# Reading a minibinder interface, side chain by side chain

A phenylalanine on a β-strand of the target, a bacterial Gfo/Idh/MocA family protein, offers its ring to the second helix of a 68-residue minibinder. All structures and binding outcomes here are computed predictions, with no measured affinities behind them.

Target sequence: MKTYKIGIIGCGNIAKKMALTLGGMKHVERYAVASRSKEKAETFAGEWQFTKAYGSYEELIKDPHVDLIYIATPHSEHYEHARLCILNQKPVLCEKAFTANARQAEDLLNLAKEHQVFITEAICAYSGGYPFSISGDIRSV

Starting binder: DDFFDDLEGDLGDEARMVLRMERRLARALFLIEMKKTGYPFDDNFEEAFEEFFKELFGDDFEEILRRL

The predicted pose of the binder on its target:
């Protein structure tokens, strides 16, 4: 099995939980982390043993070695960050509330389908009021 | 009240979050691989998912509690 390179955008408490999670798993690498502050990203990367630190989300998203982006930014920013990932052909996993409203969620799902990019937000949708069934959507044939 | 709930208070909640994150991440990676390879959703899908899932998991609930 290959080792999957995981990128995290955002360096808050949820990012720390994902970093901890990655450390207990096999075949995943704490590869890259990004913040709008290069210094904050570098501090986080040193603390949690990430290979790369970026001072912008776009730089991390455009890194060709990243296999999956985990969005750990504030809820109000999820739509733009997920959109940027999709437009750059990066599979994306978004935690907590996916978007601020159903229109944004529908727009992102349509965009992901058009670009053939994986996006999963089932946990956010269940708790935030916009239901998405990841197994139903992905397993349909 | 459940006796284990009292012992696992905030640490138990954190361990459950880690387990949830592990499952979400493993599922995302599995589905990315299945889409990339064109693997059909048939009777073998669940078995393949379980084998993939086992390859990624290193820690169970109690081990996660110890790391916290």
């Amino acid at each position: 099995m290959k080792t999957y390179k995981i990128g995290i955008i955002g360096c808050g408490n949820i990012a720390k939980k994902m970093a901890l999670t990655l450390g207990g798993m096999k075949h995943v690498e704490r590869y890259a982390v990004a913040s709008r502050s290069k210094e904050k990203a570098e501090t986080f990367a040193g603390e949690w043993q990430f290979t790369k630190a970026y001072g912008s989300y776009e730089e991390l998203i455009k890194d060709p070695h990243v296999d999956l982006i985990y969005i750990a930014t504030p809820h109000s920013e999820h739509y733009e960050h997920a959109r940027l990932c999709i437009l750059n052909q990066k599979p994306v996993l978004c935690e907590k509330a996916f978007t601020a409203n159903a229109r944004q969620a529908e727009d992102l799902l349509n965009l992901a389908k058009e670009h053939q990019v994986f996006i999963t937000e089932a946990i956010c949708a269940y708790s935030g009021g916009y239901p998405f069934s990841i197994s139903g959507d992905i397993r349909s044939v | 009240d459940d006796f284990f709930d009292d012992l696992e208070g905030d640490l138990g909640d954190e361990a459950r979050m880690v387990l949830r994150m592990e499952r979400r991440l493993a599922r995302a990676l599995f589905l990315i691989e299945m889409k990339k390879t064109g693997y059909p959703f048939d009777d073998n899908f669940e078995e393949a998912f379980e084998e993939f899932f086992k390859e990624l998991f290193g820690d169970d609930f109690e081990e996660i509690l110890r790391r916290l």

That ring is the target's Phe118. Each round mutates the best design so far and is compared with it.

## Round 1

Problem: The binder's Arg27, in helix 2, only grazes the target's Ile134. What does Arg27→Met do?

Solution: It ranks worse. Methionine reaches the target's Phe132, but the binder moves, and its Leu56 and Arg67 lose target contacts. The new nonpolar contact apparently does not compensate.

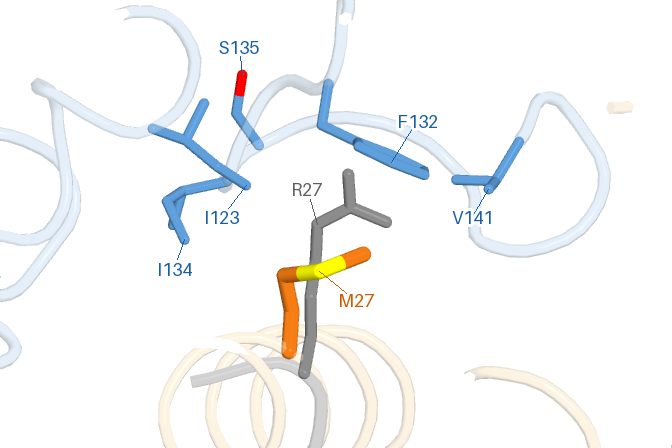
Arg27→Met near the target's Phe132 and Ile134, with the old side chain gray, the new one orange and target residues blue. These views use one predicted model apiece and draw its polar contacts as dashes; the text counts only contacts that most of the models share.

## Round 2

Problem: Ala28, in the binder's helix 2, rests against the target's Phe118. How does Ala28→Ser fare?

Solution: Predicted binding weakens. Serine still meets the ring, though the binder repositions. Its hydroxyl probably suits this oily spot poorly.

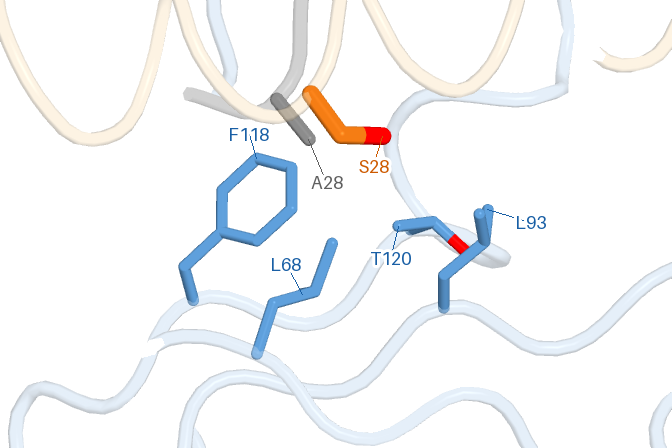
Ala28→Ser with the target's Leu68, Leu93 and Phe118.

## Round 3

Problem: The binder's Phe45, in helix 3, has no lasting contact with the target. Does Phe45→Ile matter?

Solution: The design ranks worse. Isoleucine makes no lasting contact either, yet the binder shifts and its Val18 leaves the target's Thr21. Phenylalanine may support the binder's own fold.

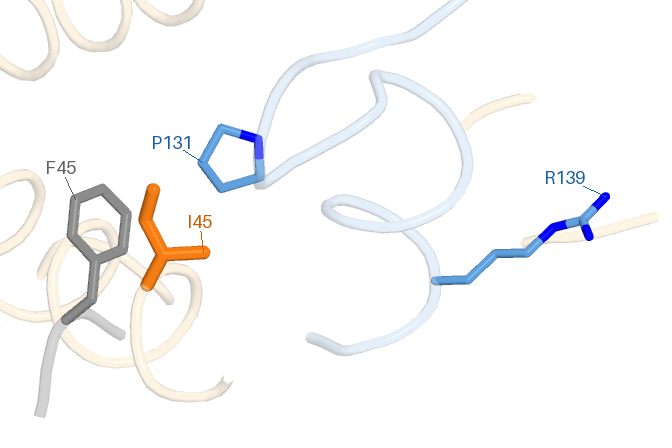
Phe45→Ile with the target's Pro131 and Arg139.

## Round 4

Problem: In helix 2, the binder's Arg24 forms a salt bridge with the target's Glu95 and a hydrogen bond to its Cys94 backbone. What follows from Arg24→Lys/Phe45→Tyr?

Solution: The pair is predicted to bind more weakly. Lysine trades both interactions for a salt bridge to the target's Glu121, while tyrosine makes no lasting contact. Arginine's branched tip may bridge partners better, but either mutation could be responsible.

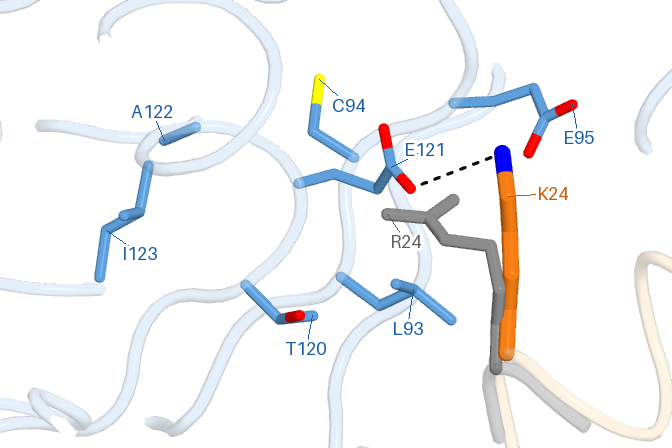
Arg24→Lys with the target's Cys94, Glu95 and Glu121.

## Round 5

Problem: Phe52, in the binder's helix 3, lies against the target's Met1 and Tyr4. What comes of Phe52→Leu?

Solution: A worse ranking. Leucine holds neither contact, probably because it lacks the ring's reach.

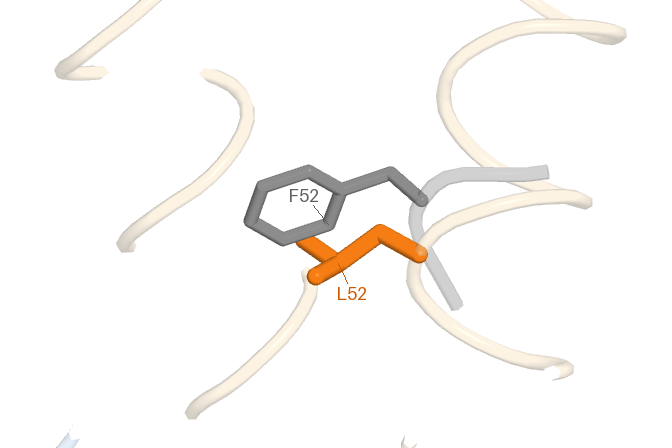
Phe52→Leu, with the old binder laid onto the new pose and no target residue near enough to draw.

## Round 6

Problem: The binder's Leu25, in helix 2, nestles against the target's Leu22 and Met25. What happens with Leu25→Glu?

Solution: It ranks far worse, and the binder can no longer be placed reliably. The likely cause is the cost of burying a charge among hydrophobic side chains.

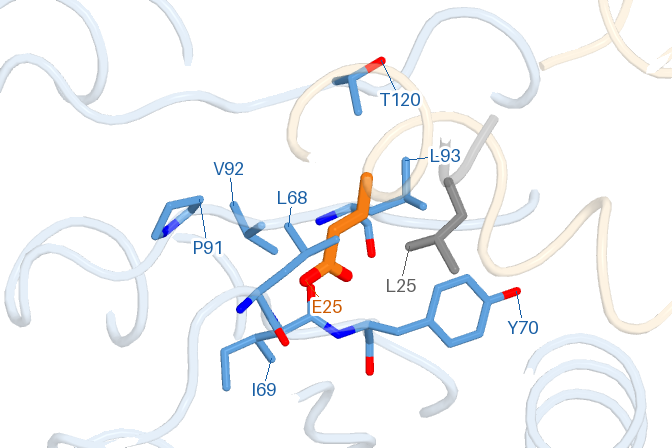
Leu25→Glu laid onto the earlier pose, with the target's Leu68, Tyr70 and Leu93.

## Round 7

Problem: Leu31, in the binder's helix 2, touches the target's Phe118 and Ile134. How does Leu31→Ala compare?

Solution: Weaker binding is predicted. Alanine keeps Phe118 but loses Ile134, and the binder shifts. A methyl group seems too little for this space.

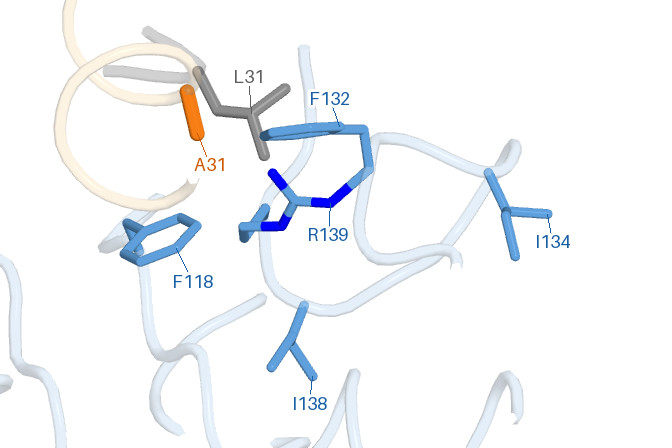
Leu31→Ala with the target's Phe118, Phe132 and Ile134.

## Round 8

Problem: The binder's Glu55, in helix 3, leans on the target's Met1. Where does Glu55→His lead?

Solution: To a worse rank. Histidine keeps Met1 and hydrogen-bonds to the target's His27, but the binder moves, separating its Leu29 from the target's Leu68 and its Leu56 from Met1. The added bond may cost more packing than it repays.

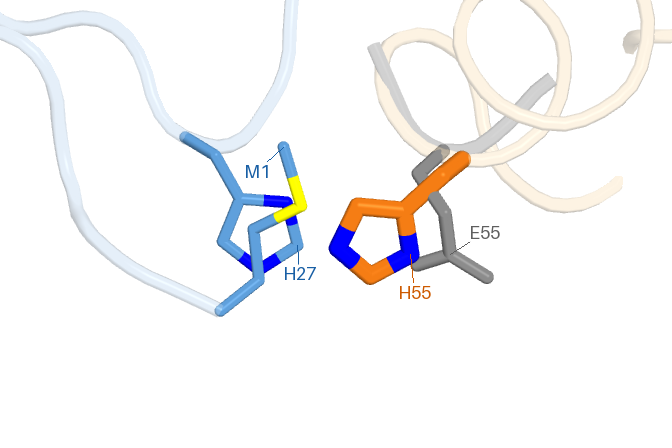
Glu55→His with the target's Met1 and His27.

## Round 9

Problem: Glu22, in the binder's helix 2, presses against the target's Thr21 and Met25. What is the effect of Glu22→Ala?

Solution: It is predicted to bind more tightly and becomes the best design so far. Alanine only brushes Thr21, and the binder resettles. Removing a bulky, charged group from this largely nonpolar surface plausibly helps. The binder's Arg67 loses its hydrogen bond to the target's Leu20 backbone, as it does in most earlier rounds, so that bond looks dispensable.

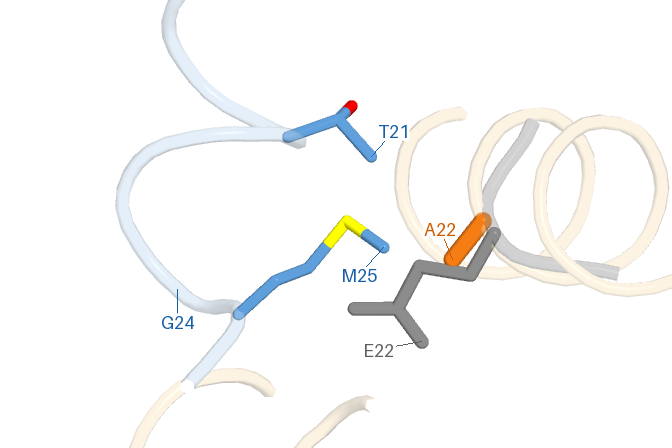
Glu22→Ala with the target's Thr21, Gly24 and Met25.

## Round 10

Problem: The binder's Ile32, in helix 2, sits against the target's Pro91 and Phe118. What about Ile32→Met?

Solution: The ranking is about level, so isoleucine stays. Methionine keeps both contacts, suggesting that either hydrophobic shape serves.

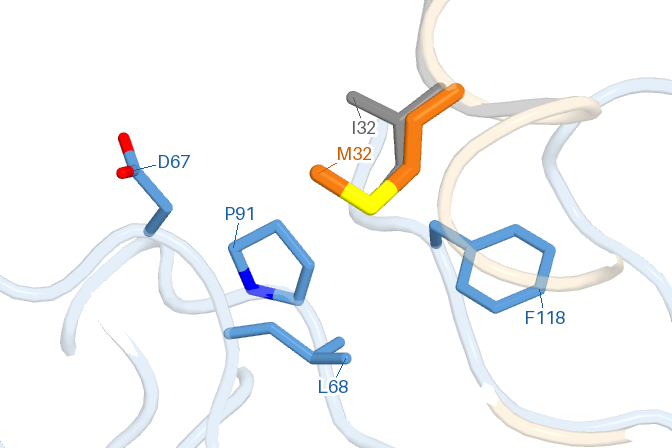
Ile32→Met with the target's Pro91 and Phe118.

## Round 11

Problem: The binder's Ala22 skims the target's Thr21, and its Glu55 touches the target's Met1. How does Ala22→Glu/Glu55→Asp turn out?

Solution: Predicted binding is far weaker. Glutamate contacts Thr21, and aspartate retains Met1. Undoing round 9 probably contributes, but the shorter acid's share is unknown.

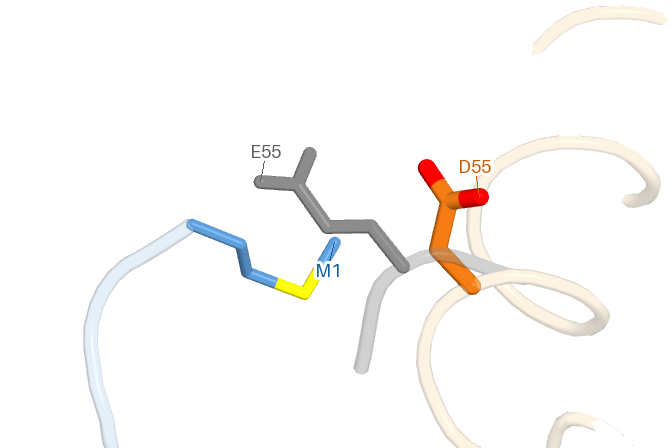
Glu55→Asp with the target's Met1.

## Round 12

Problem: In the binder's loops, Phe41 contacts the target's Arg139 and Phe57 its Met25. What does Phe41→Ile/Phe57→Tyr bring?

Solution: Little change in rank, and neither mutation is kept. Isoleucine meets the target's Phe132 instead, while tyrosine just reaches its Lys26. These positions may be tolerant, or the effects may cancel.

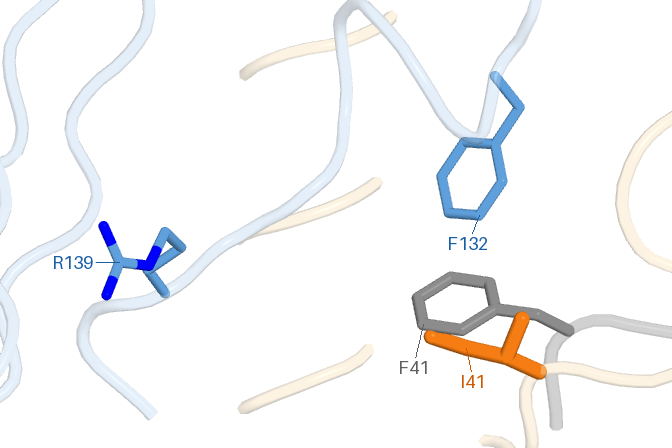
Phe41→Ile with the target's Phe132 and Arg139.

## Round 13

Problem: Met21, in the binder's helix 2, lies along the target's Lys17 and Met18. What results from Met21→Arg?

Solution: Predicted binding is about the same, so methionine remains. Arginine keeps those contacts, adds the target's Thr21 and pairs with its Glu95, but the binder's Arg20 and Arg24 lose their salt bridges to that acid. This exchange, plus the like charge of Lys17, may cancel any benefit.

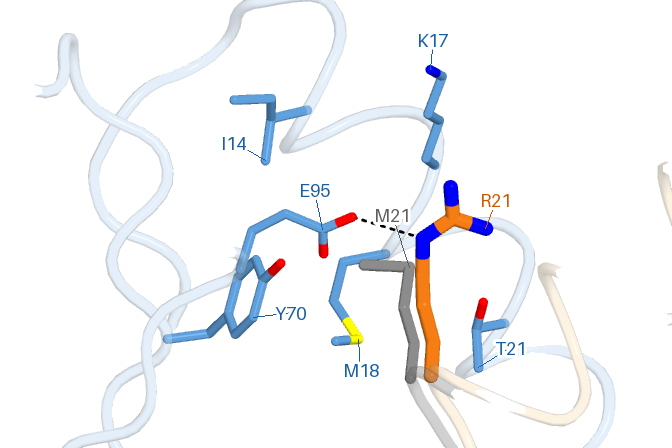
Met21→Arg with the target's Lys17, Met18 and Glu95.

## Round 14

Problem: The binder's Ala22 lightly touches the target's Thr21. Its Leu56, in helix 3, contacts the target's Met1, Tyr4, Met25, His27 and Val28, with backbone hydrogen bonds to Lys26 and His27. How does Ala22→Met/Leu56→Ile do?

Solution: It ranks worse. Methionine rests on Thr21, while isoleucine loses Met25 and keeps the rest. Either renewed bulk at position 22 or branching near the backbone at 56 could be the cause.

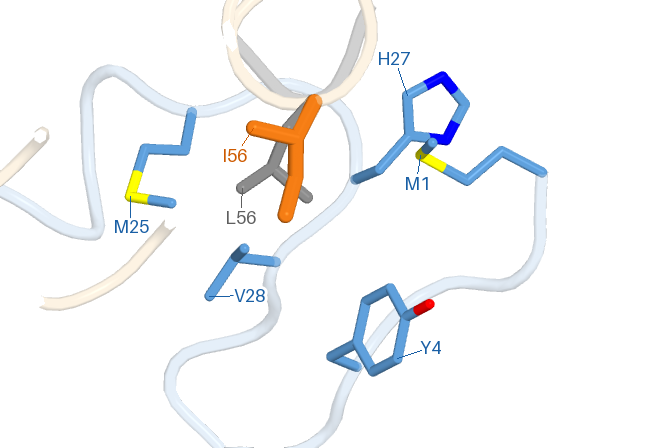
Leu56→Ile with the target's Met1, Tyr4, Met25, His27 and Val28.

## Round 15

Problem: The binder's Leu31 contacts the target's Phe118, and its Phe41 the target's Arg139. What does Leu31→Ile/Phe41→Ile yield?

Solution: Tighter predicted binding, and both mutations carry forward. Ile31 keeps Phe118, Ile41 has no lasting target contact, and the binder's Phe61 gains the target's Thr21. The overall fit may improve, but neither mutation is tested alone, so the credit cannot be assigned.

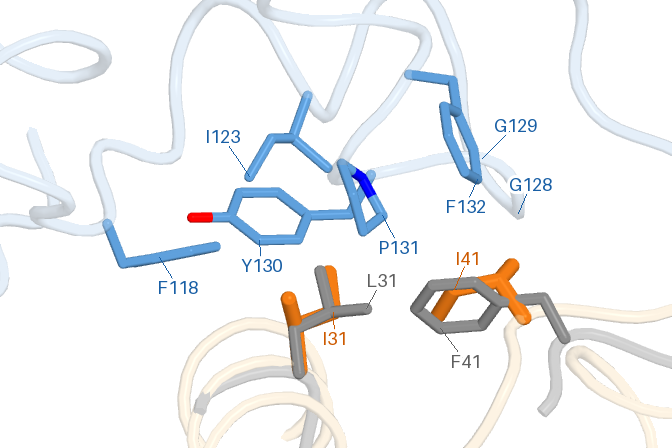
Leu31→Ile/Phe41→Ile with the target's Phe118, Pro131 and Phe132.

## Round 16

Problem: The binder's last residue, Leu68, touches the target's Leu20. Does Leu68→Tyr change anything?

Solution: The variant ranks worse. Tyrosine keeps Leu20, but the binder's Phe61 leaves the target's Thr21 and its Leu25 leaves the target's Leu22. The larger ring may disturb packing elsewhere.

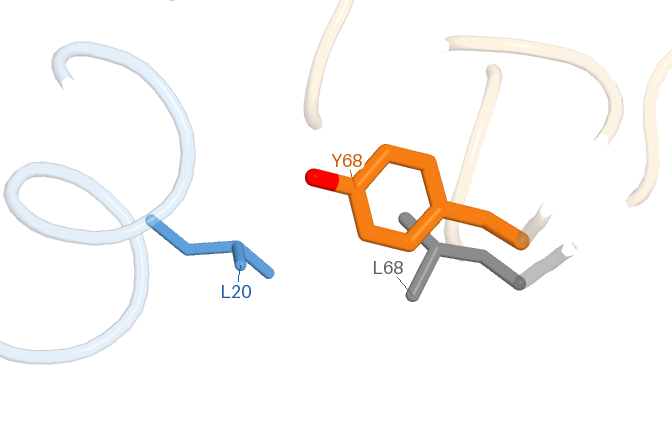
The binder's Leu68→Tyr with the target's Leu20.

## Round 17

Problem: The binder's Leu56 now contacts the target's Met1, Met25 and His27, and bonds backbone to backbone with its Lys26. How does Leu56→Met fare?

Solution: It ranks better and becomes the best design so far. Methionine gives up Met1 and keeps the others. An unbranched, flexible chain may fit this loop more comfortably, though the contacts alone do not explain the gain.

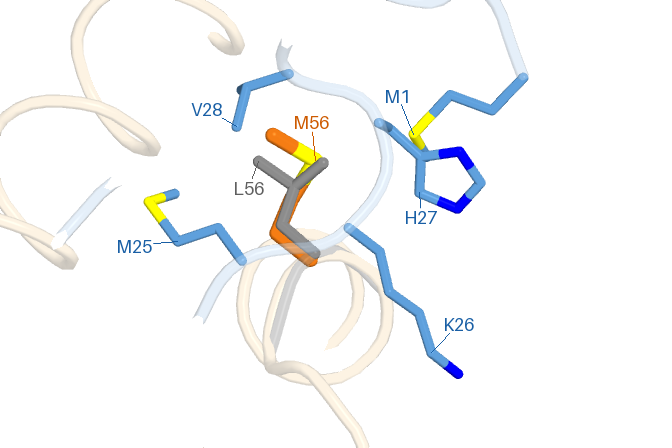
Leu56→Met with the target's Met1, Met25, Lys26 and His27.

## Round 18

Problem: In helix 2, the binder's Lys35 has no stable target partner, and its Lys36 sits near the like charge of the target's Lys2. What follows from Lys35→Gln/Lys36→Arg?

Solution: The pair is predicted to bind more weakly. Glutamine hydrogen-bonds to the target's Ser135 backbone, and arginine hardly reaches Lys2. The binder's Glu33 loses its packing against the target's Tyr4, which may matter, but the two mutations cannot be separated.

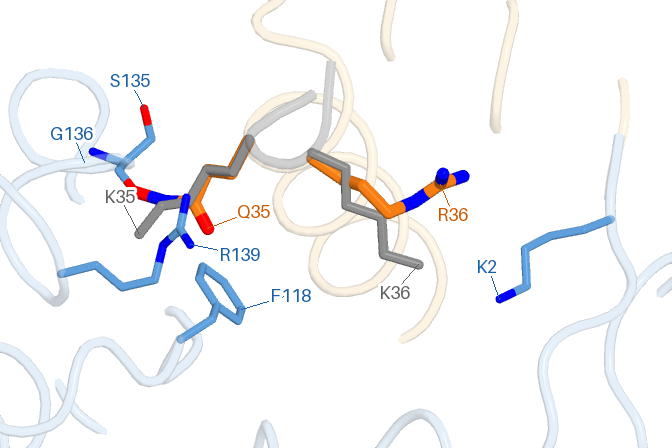
Lys35→Gln/Lys36→Arg with the target's Lys2 and Ser135.

## Round 19

Problem: Phe61, in the binder's helix 4, covers the target's Thr21 and Gly24. What comes of Phe61→Met?

Solution: It ranks worse. Methionine keeps Gly24 but loses Thr21. A flat ring probably suits the shallow surface that glycine leaves on a helix.

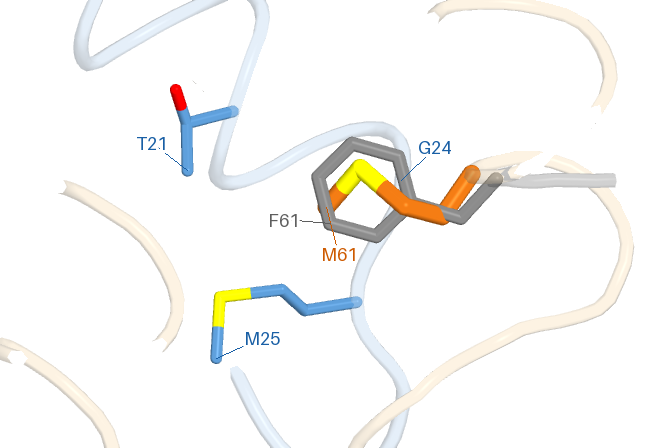
Phe61→Met with the target's Thr21, Gly24 and Met25.

## What this target wants

The overall best design, from round 17, carries Glu22→Ala/Leu31→Ile/Phe41→Ile/Leu56→Met. It ranks far better than the start, and its interface is predicted with confidence.

Final binder: DDFFDDLEGDLGDEARMVLRMARRLARALFIIEMKKTGYPIDDNFEEAFEEFFKEMFGDDFEEILRRL

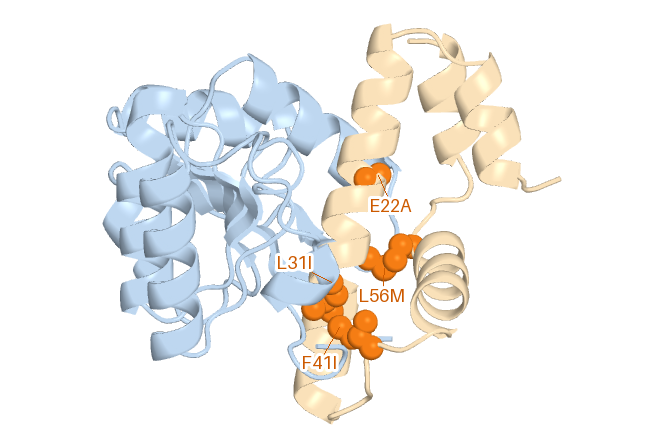
The final complex, with the target pale blue, the binder pale orange and side chains that differ from the start as orange spheres.

The predictions favor a hydrophobic face on the binder's helix 2. Leu25 meets the target's Met25 and Leu93, while Ala28, Ile31 and Ile32 gather around its Phe118. Position 28 suits a small nonpolar residue, 31 seems to need more bulk than alanine, and 32 accepts isoleucine or methionine. Alanine is favored at 22, beside the target's Met25.

Beyond that helix, the predictions favor the binder's Phe52 against the target's Met1, its Met56 along the target's Met25–His27 loop, and its Phe61 over the target's Thr21 and Gly24. Phe45 is worth keeping despite lacking direct contact. Around the rim, the model pairs the binder's Glu14, Glu33 and Asp59 with the target's Lys17, Tyr4 and Lys26, respectively, though no round tests them.

The predictions disfavor an acid at binder position 22 or especially 25, a hydroxyl at 28, and loss of the rings at 45, 52 or 61. They also caution against adding a hydrogen bond or salt bridge for its own sake, since no mutated side chain that gains one here comes with a better rank.